Changing a minibinder against a Chloroflexota peptidase domain

The target is a peptidase S24/S26A/S26B/S26C domain-containing protein from Chloroflexota, and the sequence shown may be just one domain of it. Its binding site consists mostly of strands and loops, with both hydrophobic and charged side chains.

Target sequence: MKRQPLEIFSDPEETLDVGHEMEHDNTYALIVEGRSMIEDHICDGDYVVIKPQDTCNNGDIVVAVRLQEGMSGSATLKRFFQEKDHDRVRLQPANSELEPIIIPKSEWDEEWKVQGKVVAIFRQCHAA

Starting minibinder, 63 residues: SPSPDVRLVFKAPLTRDPETGRWSATVVGVPDPDVSPEERARRRRDVEEIARQYVDELNRQAQ

This is the structural model for those sequences.
Amino acid sequence: MKRQPLEIFSDPEETLDVGHEMEHDNTYALIVEGRSMIEDHICDGDYVVIKPQDTCNNGDIVVAVRLQEGMSGSATLKRFFQEKDHDRVRLQPANSELEPIIIPKSEWDEEWKVQGKVVAIFRQCHAA
Amino acid sequence: SPSPDVRLVFKAPLTRDPETGRWSATVVGVPDPDVSPEERARRRRDVEEIARQYVDELNRQAQ
């Protein structure tokens, strides 16, 4: 059994009382722009399915955002690593030409958020 | 601002019918002024198909 009851969809203007009659999974899709994850075979134009959650394990591919910039313009797709020996979070691209984002733990706790975890990857075959 | 790695273009919330246990999905568009109407329509069709495949898998696992 891999599925849990749905997390309630968090729209500030919507009621959160739906769970007693229907379960919701607030999974959503993003389109990938760029080449930051190509070595994990996630390419420009791919779609990724995201399970909303604010926790993750080392090595998970996550969507992370800076709280000041919001999700719509600043989301980054990276592998997440909490490195306790350096008191930091490392957001690691799967692209050897790119540098990781290194975030001190205090900055991570105050200015960043995991929006969700990649649970599926889809690629459509188009003529262009 | 810097180039994002991902862009939210559609949400596909999942709903499970508690009586049948079956999953379904609804695709909800998110405005993006940087894409043409034709590209937006194509992305919507892609996301609808992806949501269908994902829902079919969830329902298959429930069998």

All structures and outcomes here come from calculation, and none has been measured. Each mutant makes one change to the template, meaning the best binder so far, and is compared with it. Changes are always in the binder.

Mutant 1. What does p.Ile50Val do in the binder's helix? Prediction: The effect is neutral. Valine lies against target Tyr47 and Phe122 just as isoleucine does, so a slightly smaller hydrophobic side chain seems sufficient. The binder repositions and its Leu14 gains a backbone hydrogen bond to target Thr27, but the template stays.

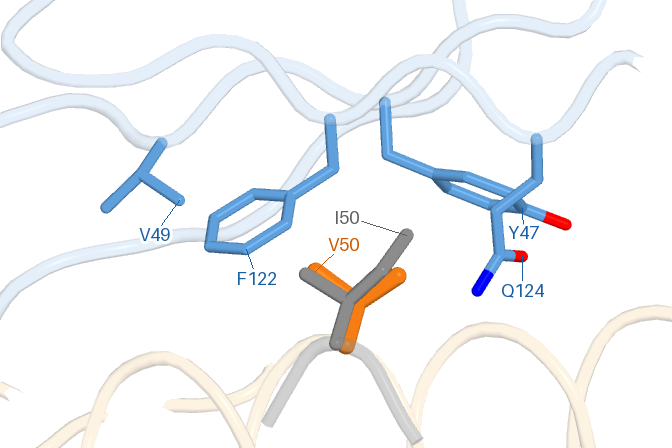
The p.Ile50Val change with target Tyr47, Val49, Phe122 and Gln124; in the close-ups the old side chain is gray, the new one orange and the target's residues blue. Here and below, any dashes link polar atoms that lie close in one sampled model; a bond that most other predictions lack is treated as absent in the text.

Mutant 2. How does p.Pro4Ala fare in the opening loop? Prediction: The calculation has no preference. Proline rests against target Gly73, whereas alanine, in an altered pose, only grazes Glu33 and Gly34. The Gly73 contact appears dispensable, and the change is not kept.

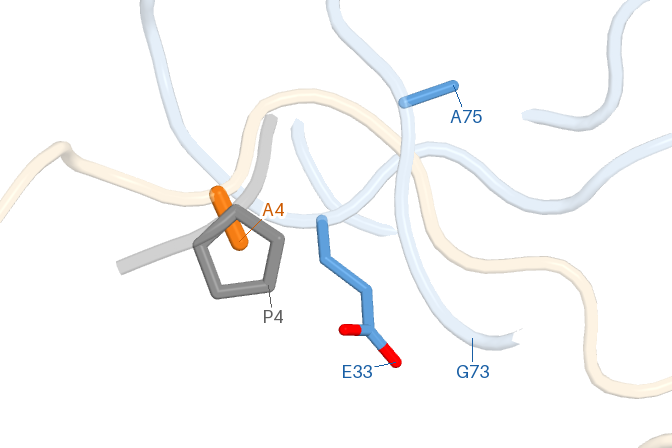
The p.Pro4Ala change with target Glu33, Gly73 and Ala75.

Mutant 3. What follows from p.Pro13Ala, in the loop between the first two strands? Prediction: The mutant is level with the template, which stays. Either residue merely brushes target Thr27. Although the binder moves, the rigidity of proline seems unnecessary here.

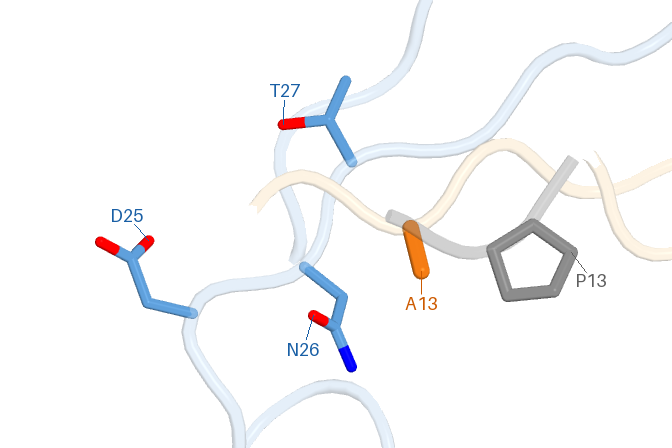
The p.Pro13Ala change with target Asp25, Asn26 and Thr27.

Mutant 4. What is the effect of p.Arg7Asn in the first strand? Prediction: It is negligible, and the template stands. Arginine's salt bridge to target Glu33 gives way to a hydrogen bond from asparagine as the binder resettles. The backbone hydrogen bond to target Ile31 survives, and may matter more than the charge.

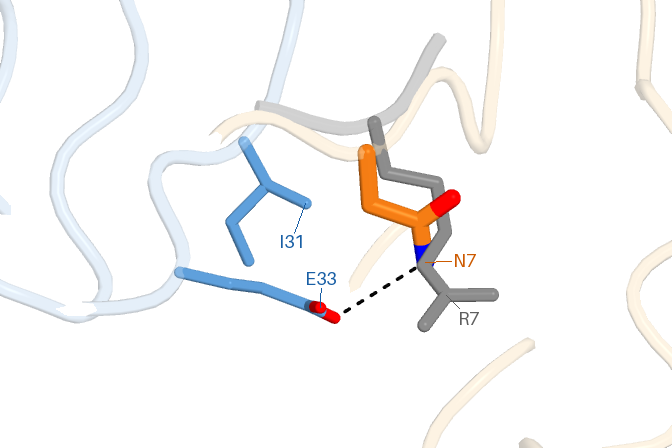
The p.Arg7Asn change with target Ile31 and Glu33.

Mutant 5. How does the helix respond to p.Glu49Ala? Prediction: The change is neither favored nor disfavored. Glutamate and alanine both skim target Gln124, so removing the charge breaks no firm interaction, though the pose moves. The template is retained.

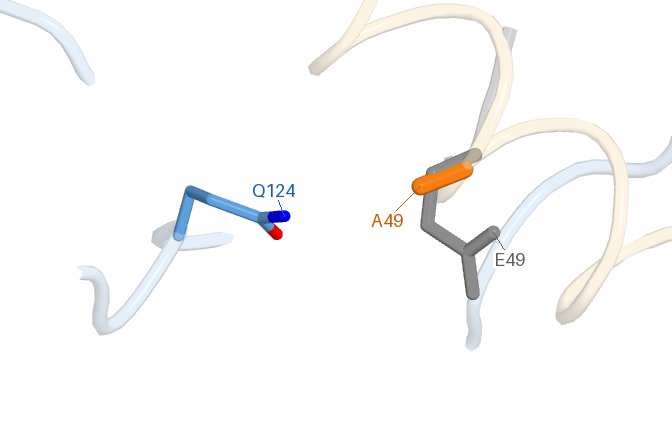
The p.Glu49Ala change with target Gln124, the old binder overlaid on the new pose.

Mutant 6. What happens with p.Arg42Leu, earlier in the helix? Prediction: The outcome is about the same. Arginine leans on target His126, while leucine finds no lasting partner in the adjusted pose. That contact seems to contribute little, and the template stays.

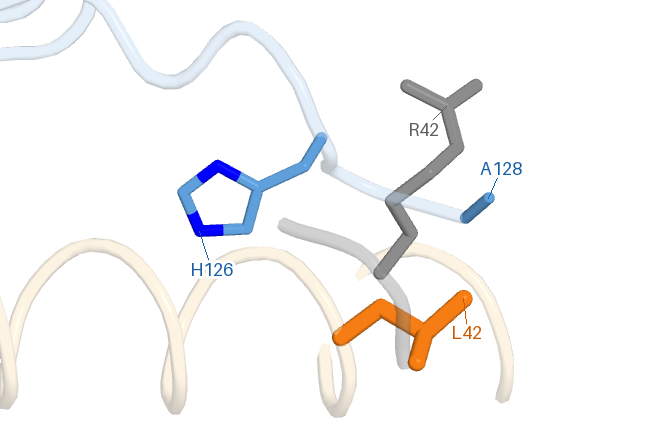
The p.Arg42Leu change with target His126 and Ala128.

Mutant 7. What does p.Pro18Lys do in the loop after the second strand? Prediction: It makes no clear difference and is set aside. Proline's ring meets target Met22, but the flexible, charged lysine holds no steady contact. This small hydrophobic contact is probably peripheral.

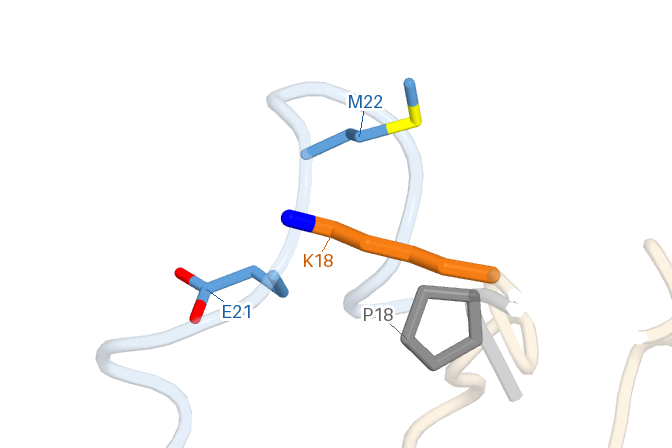
The p.Pro18Lys change with target Glu21 and Met22.

Mutant 8. How does p.Leu58Ala fare late in the helix? Prediction: The calculation is indifferent. Neither residue consistently reaches the target, which may explain why trimming the side chain matters little even as the pose changes. The template remains.

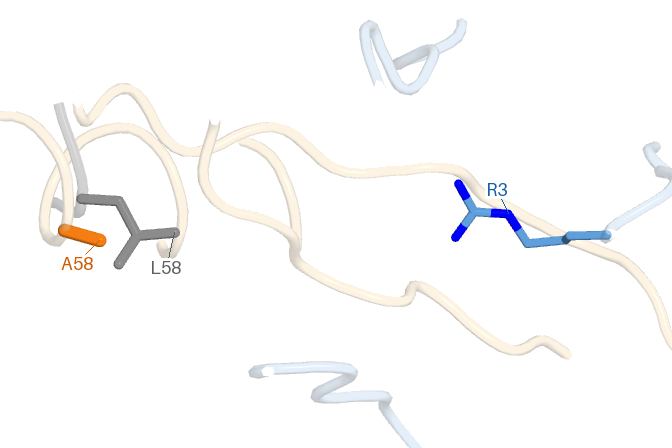
The p.Leu58Ala change with target Arg3.

Mutant 9. Back in the first strand, what comes of p.Arg7Tyr? Prediction: The effect is neutral, leaving the template in place. With the binder displaced, tyrosine lies against target Glu33 without a salt bridge and keeps the backbone bond to Ile31. Together with asparagine, this suggests that position 7 contributes mainly through its backbone.

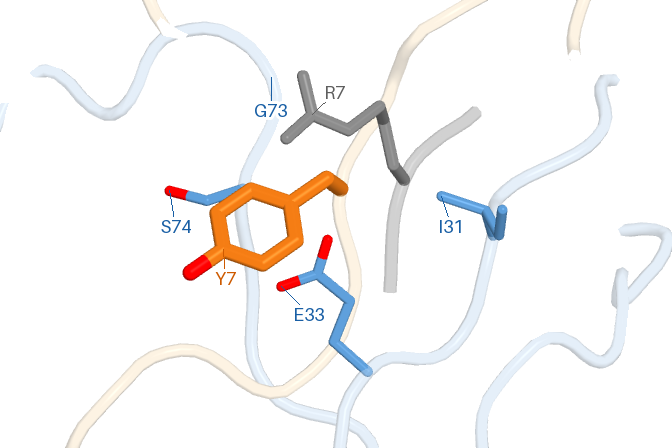
The p.Arg7Tyr change with target Ile31, Glu33, Gly73 and Ser74.

Mutant 10. What does the helix change p.Arg42Lys do? Prediction: Mutant and template come out about even, so the template stays. Lysine preserves the positive charge but, in a shifted pose, hardly reaches target His126, which arginine contacts. As with leucine, loosening this contact has no evident cost.

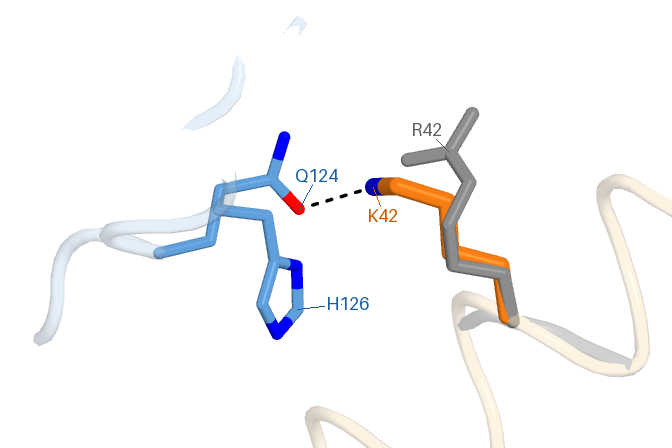
The p.Arg42Lys change with target Gln124 and His126, the old binder overlaid on the new pose.

Mutant 11. What is the effect of p.Ala12Ile, just after the first strand? Prediction: It is strongly favored by the calculation. Alanine only grazes target Thr27 and Tyr28, whereas isoleucine nestles against both and forms a backbone hydrogen bond to Thr27. Binder Val9 also gains a backbone bond to target Ala29 and contacts with Ala29 and Leu30. Isoleucine is larger and, being beta-branched, suits an extended backbone, so it plausibly fills space while helping the two chains pair as strands. This mutant becomes the template.

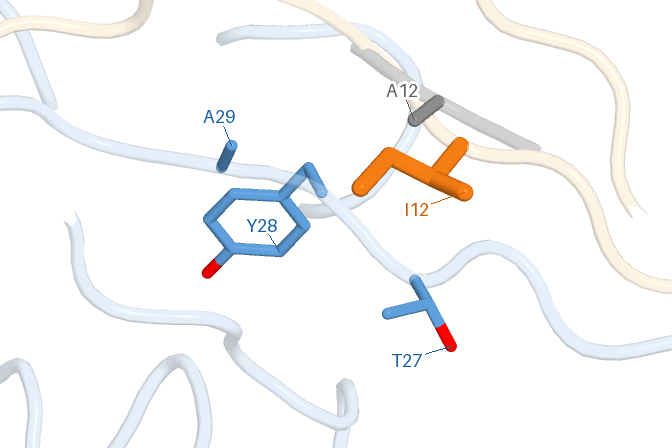
The p.Ala12Ile change with target Thr27, Tyr28 and Ala29.

Mutant 12. How does p.Asp5Ala fare in the opening loop? Prediction: The effect is negative, and the change is dropped. Aspartate hydrogen-bonds to target Ser36, Thr76 and the Leu77 backbone, forms a salt bridge with Lys78, and makes backbone bonds to Glu33 and Ala75. Alanine keeps only the Glu33 bond, the binder moves, and its Pro4 leaves target Gly73. Losing the carboxylate's polar network is the likely cause.

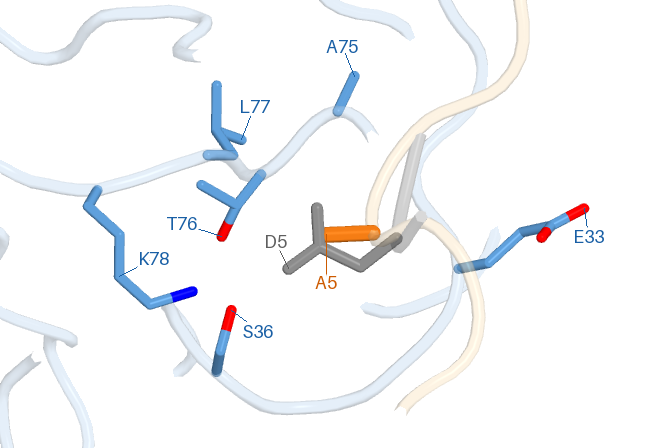
The p.Asp5Ala change with target Glu33, Ser36, Ala75, Thr76, Leu77 and Lys78.

Mutant 13. What does p.Tyr54Lys do in the helix? Prediction: The calculation strongly disfavors it. Tyrosine covers target Val49, Val119 and Ala120, a hydrophobic patch with which charged lysine makes no stable contact. The binder shifts, and its Ile12, Leu14 and Gln53 lose contact with target Tyr28, Thr27 and Phe122, respectively. The ring therefore seems to help seat both helix and strands. The template keeps Tyr54.

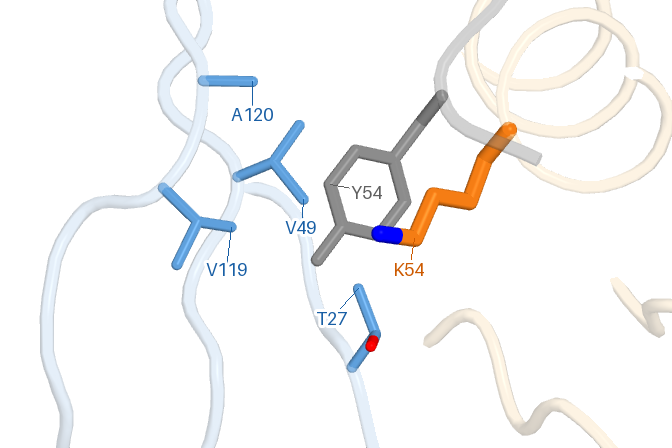
The p.Tyr54Lys change with target Thr27, Val49, Val119 and Ala120.

Mutant 14. Returning to the opening loop, what follows from p.Asp5His? Prediction: This change is disfavored and not kept. Histidine retains only the backbone bond to target Glu33, and binder Pro4 again parts from Gly73 as the pose changes. Histidine can form hydrogen bonds, but it is bulkier and lacks the negative charge, so polarity alone seems insufficient beside target Lys78.

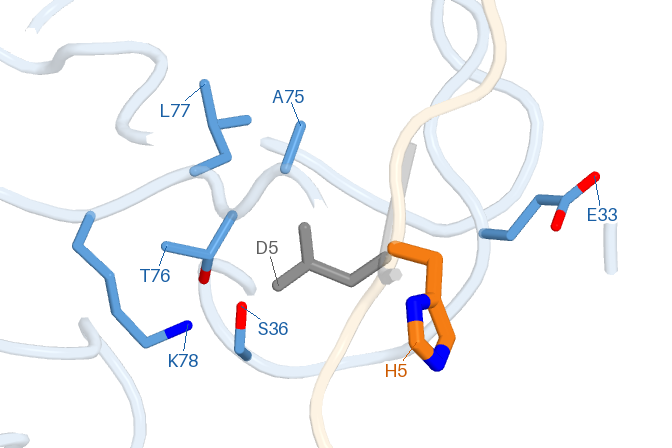
The p.Asp5His change with target Glu33, Ser36, Ala75, Thr76, Leu77 and Lys78.

Mutant 15. How does the helix respond to p.Ile50Lys? Prediction: The effect is negative, so the template stands. Lysine still touches target Phe122 and adds a hydrogen bond to the Arg123 backbone, but gives up isoleucine's contact with Tyr47. Binder Asp46 loses its hydrogen bond to Tyr47, and binder Arg42 and Arg43 leave His126 and Ile31, although binder Tyr54 gains Phe122. Since valine is tolerated in the earlier template, these aromatic neighbors appear to prefer a compact hydrophobic partner.

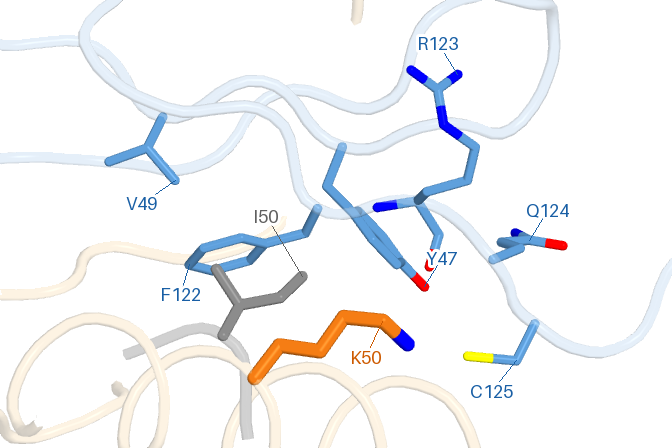
The p.Ile50Lys change with target Tyr47, Val49, Phe122, Arg123, Gln124 and Cys125.

Mutant 16. What comes of p.Asp5Val in the opening loop? Prediction: The calculation disfavors it, and Asp5 stays. Valine keeps the backbone bond to target Glu33 and sits against Thr76 and Leu77, but aspartate's other hydrogen bonds and salt bridge vanish, as does binder Pro4's contact with Gly73. With alanine and histidine also falling short, the carboxylate itself seems to be what counts.

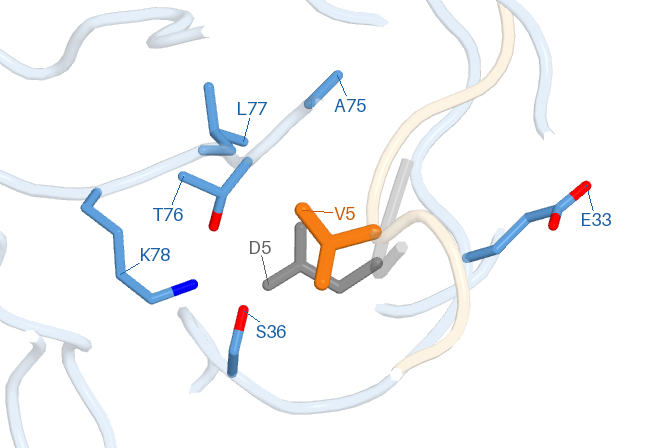
The p.Asp5Val change with target Glu33, Ser36, Ala75, Thr76, Leu77 and Lys78.

Mutant 17. What does p.Arg40Asn do early in the helix? Prediction: The effect is positive, and the mutant becomes the template. Neither residue has a steady partner on the target. The binder resettles and its Ile50 gains contact with target Gln124, so the benefit may be indirect, but the contacts do not establish a cause.

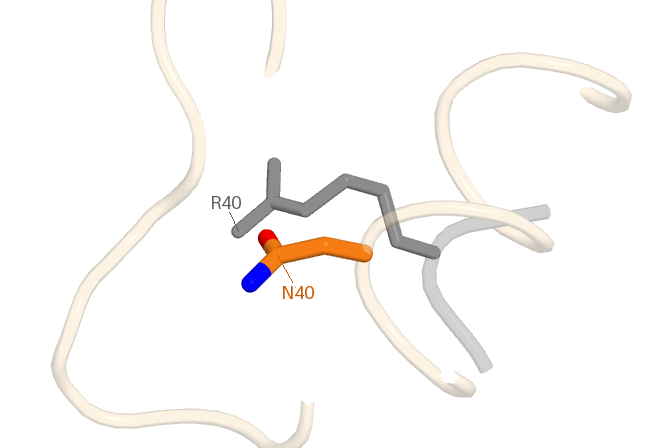
The p.Arg40Asn change, with no target residue near enough to be drawn.

Mutant 18. How does p.Phe10Gly fare in the first strand? Prediction: It is favored by the calculation and carried forward. Both residues engage the target through a backbone hydrogen bond to Ala29. Binder Thr15 gains contact with target Val18, while binder Ile12, Val47 and Ile50 lose contact with target Tyr28, Tyr47 and Gln124, respectively. Glycine's flexibility may let the strand adjust, though this mixed exchange does not clearly explain the gain.

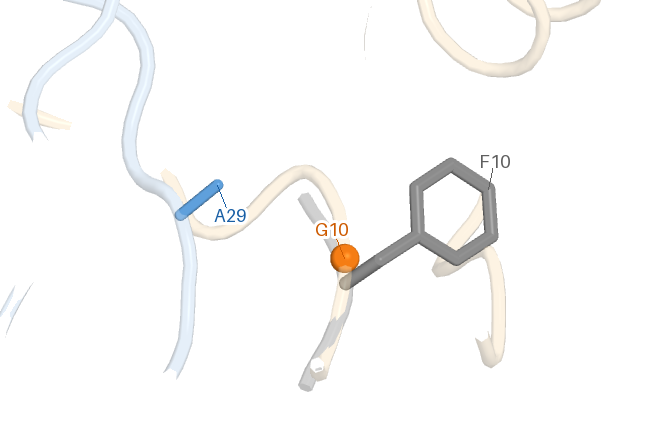
The p.Phe10Gly change with target Ala29.

The best design overall combines p.Ala12Ile, p.Arg40Asn and p.Phe10Gly. The calculation strongly favors it over the start and models its interface with confidence.

Final sequence: SPSPDVRLVGKIPLTRDPETGRWSATVVGVPDPDVSPEENARRRRDVEEIARQYVDELNRQAQ

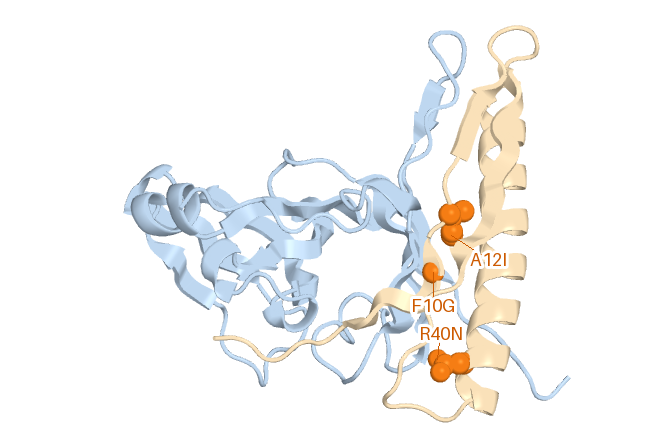
The whole final complex, with the target pale blue, the binder pale orange and side chains that differ from the start as orange spheres.

What does this target want from a binder? The predictions favor an extended segment that pairs with its backbone, with binder positions 5 to 16 running alongside target residues from Glu33 back to Glu23. At one end they favor Asp5, whose carboxylate meets target Ser36, Thr76, Leu77 and Lys78. Further along they favor isoleucine over alanine at position 12, against target Thr27. Binder Val6, Leu8 and Val9 supply hydrophobic contacts around target Leu30, though their importance is untested.

On the helix, the predictions favor isoleucine or valine at position 50, between target Tyr47 and Phe122, and aromatic Tyr54 over target Val49, Val119 and Ala120. They also favor Gly10 and Asn40, for less clear reasons. Binder positions 4, 7, 13, 18, 42, 49 and 58 tolerate the changes tried in the starting template. What the predictions advise against is replacing the carboxylate at position 5 or putting lysine on the hydrophobic face at position 50 or, above all, 54.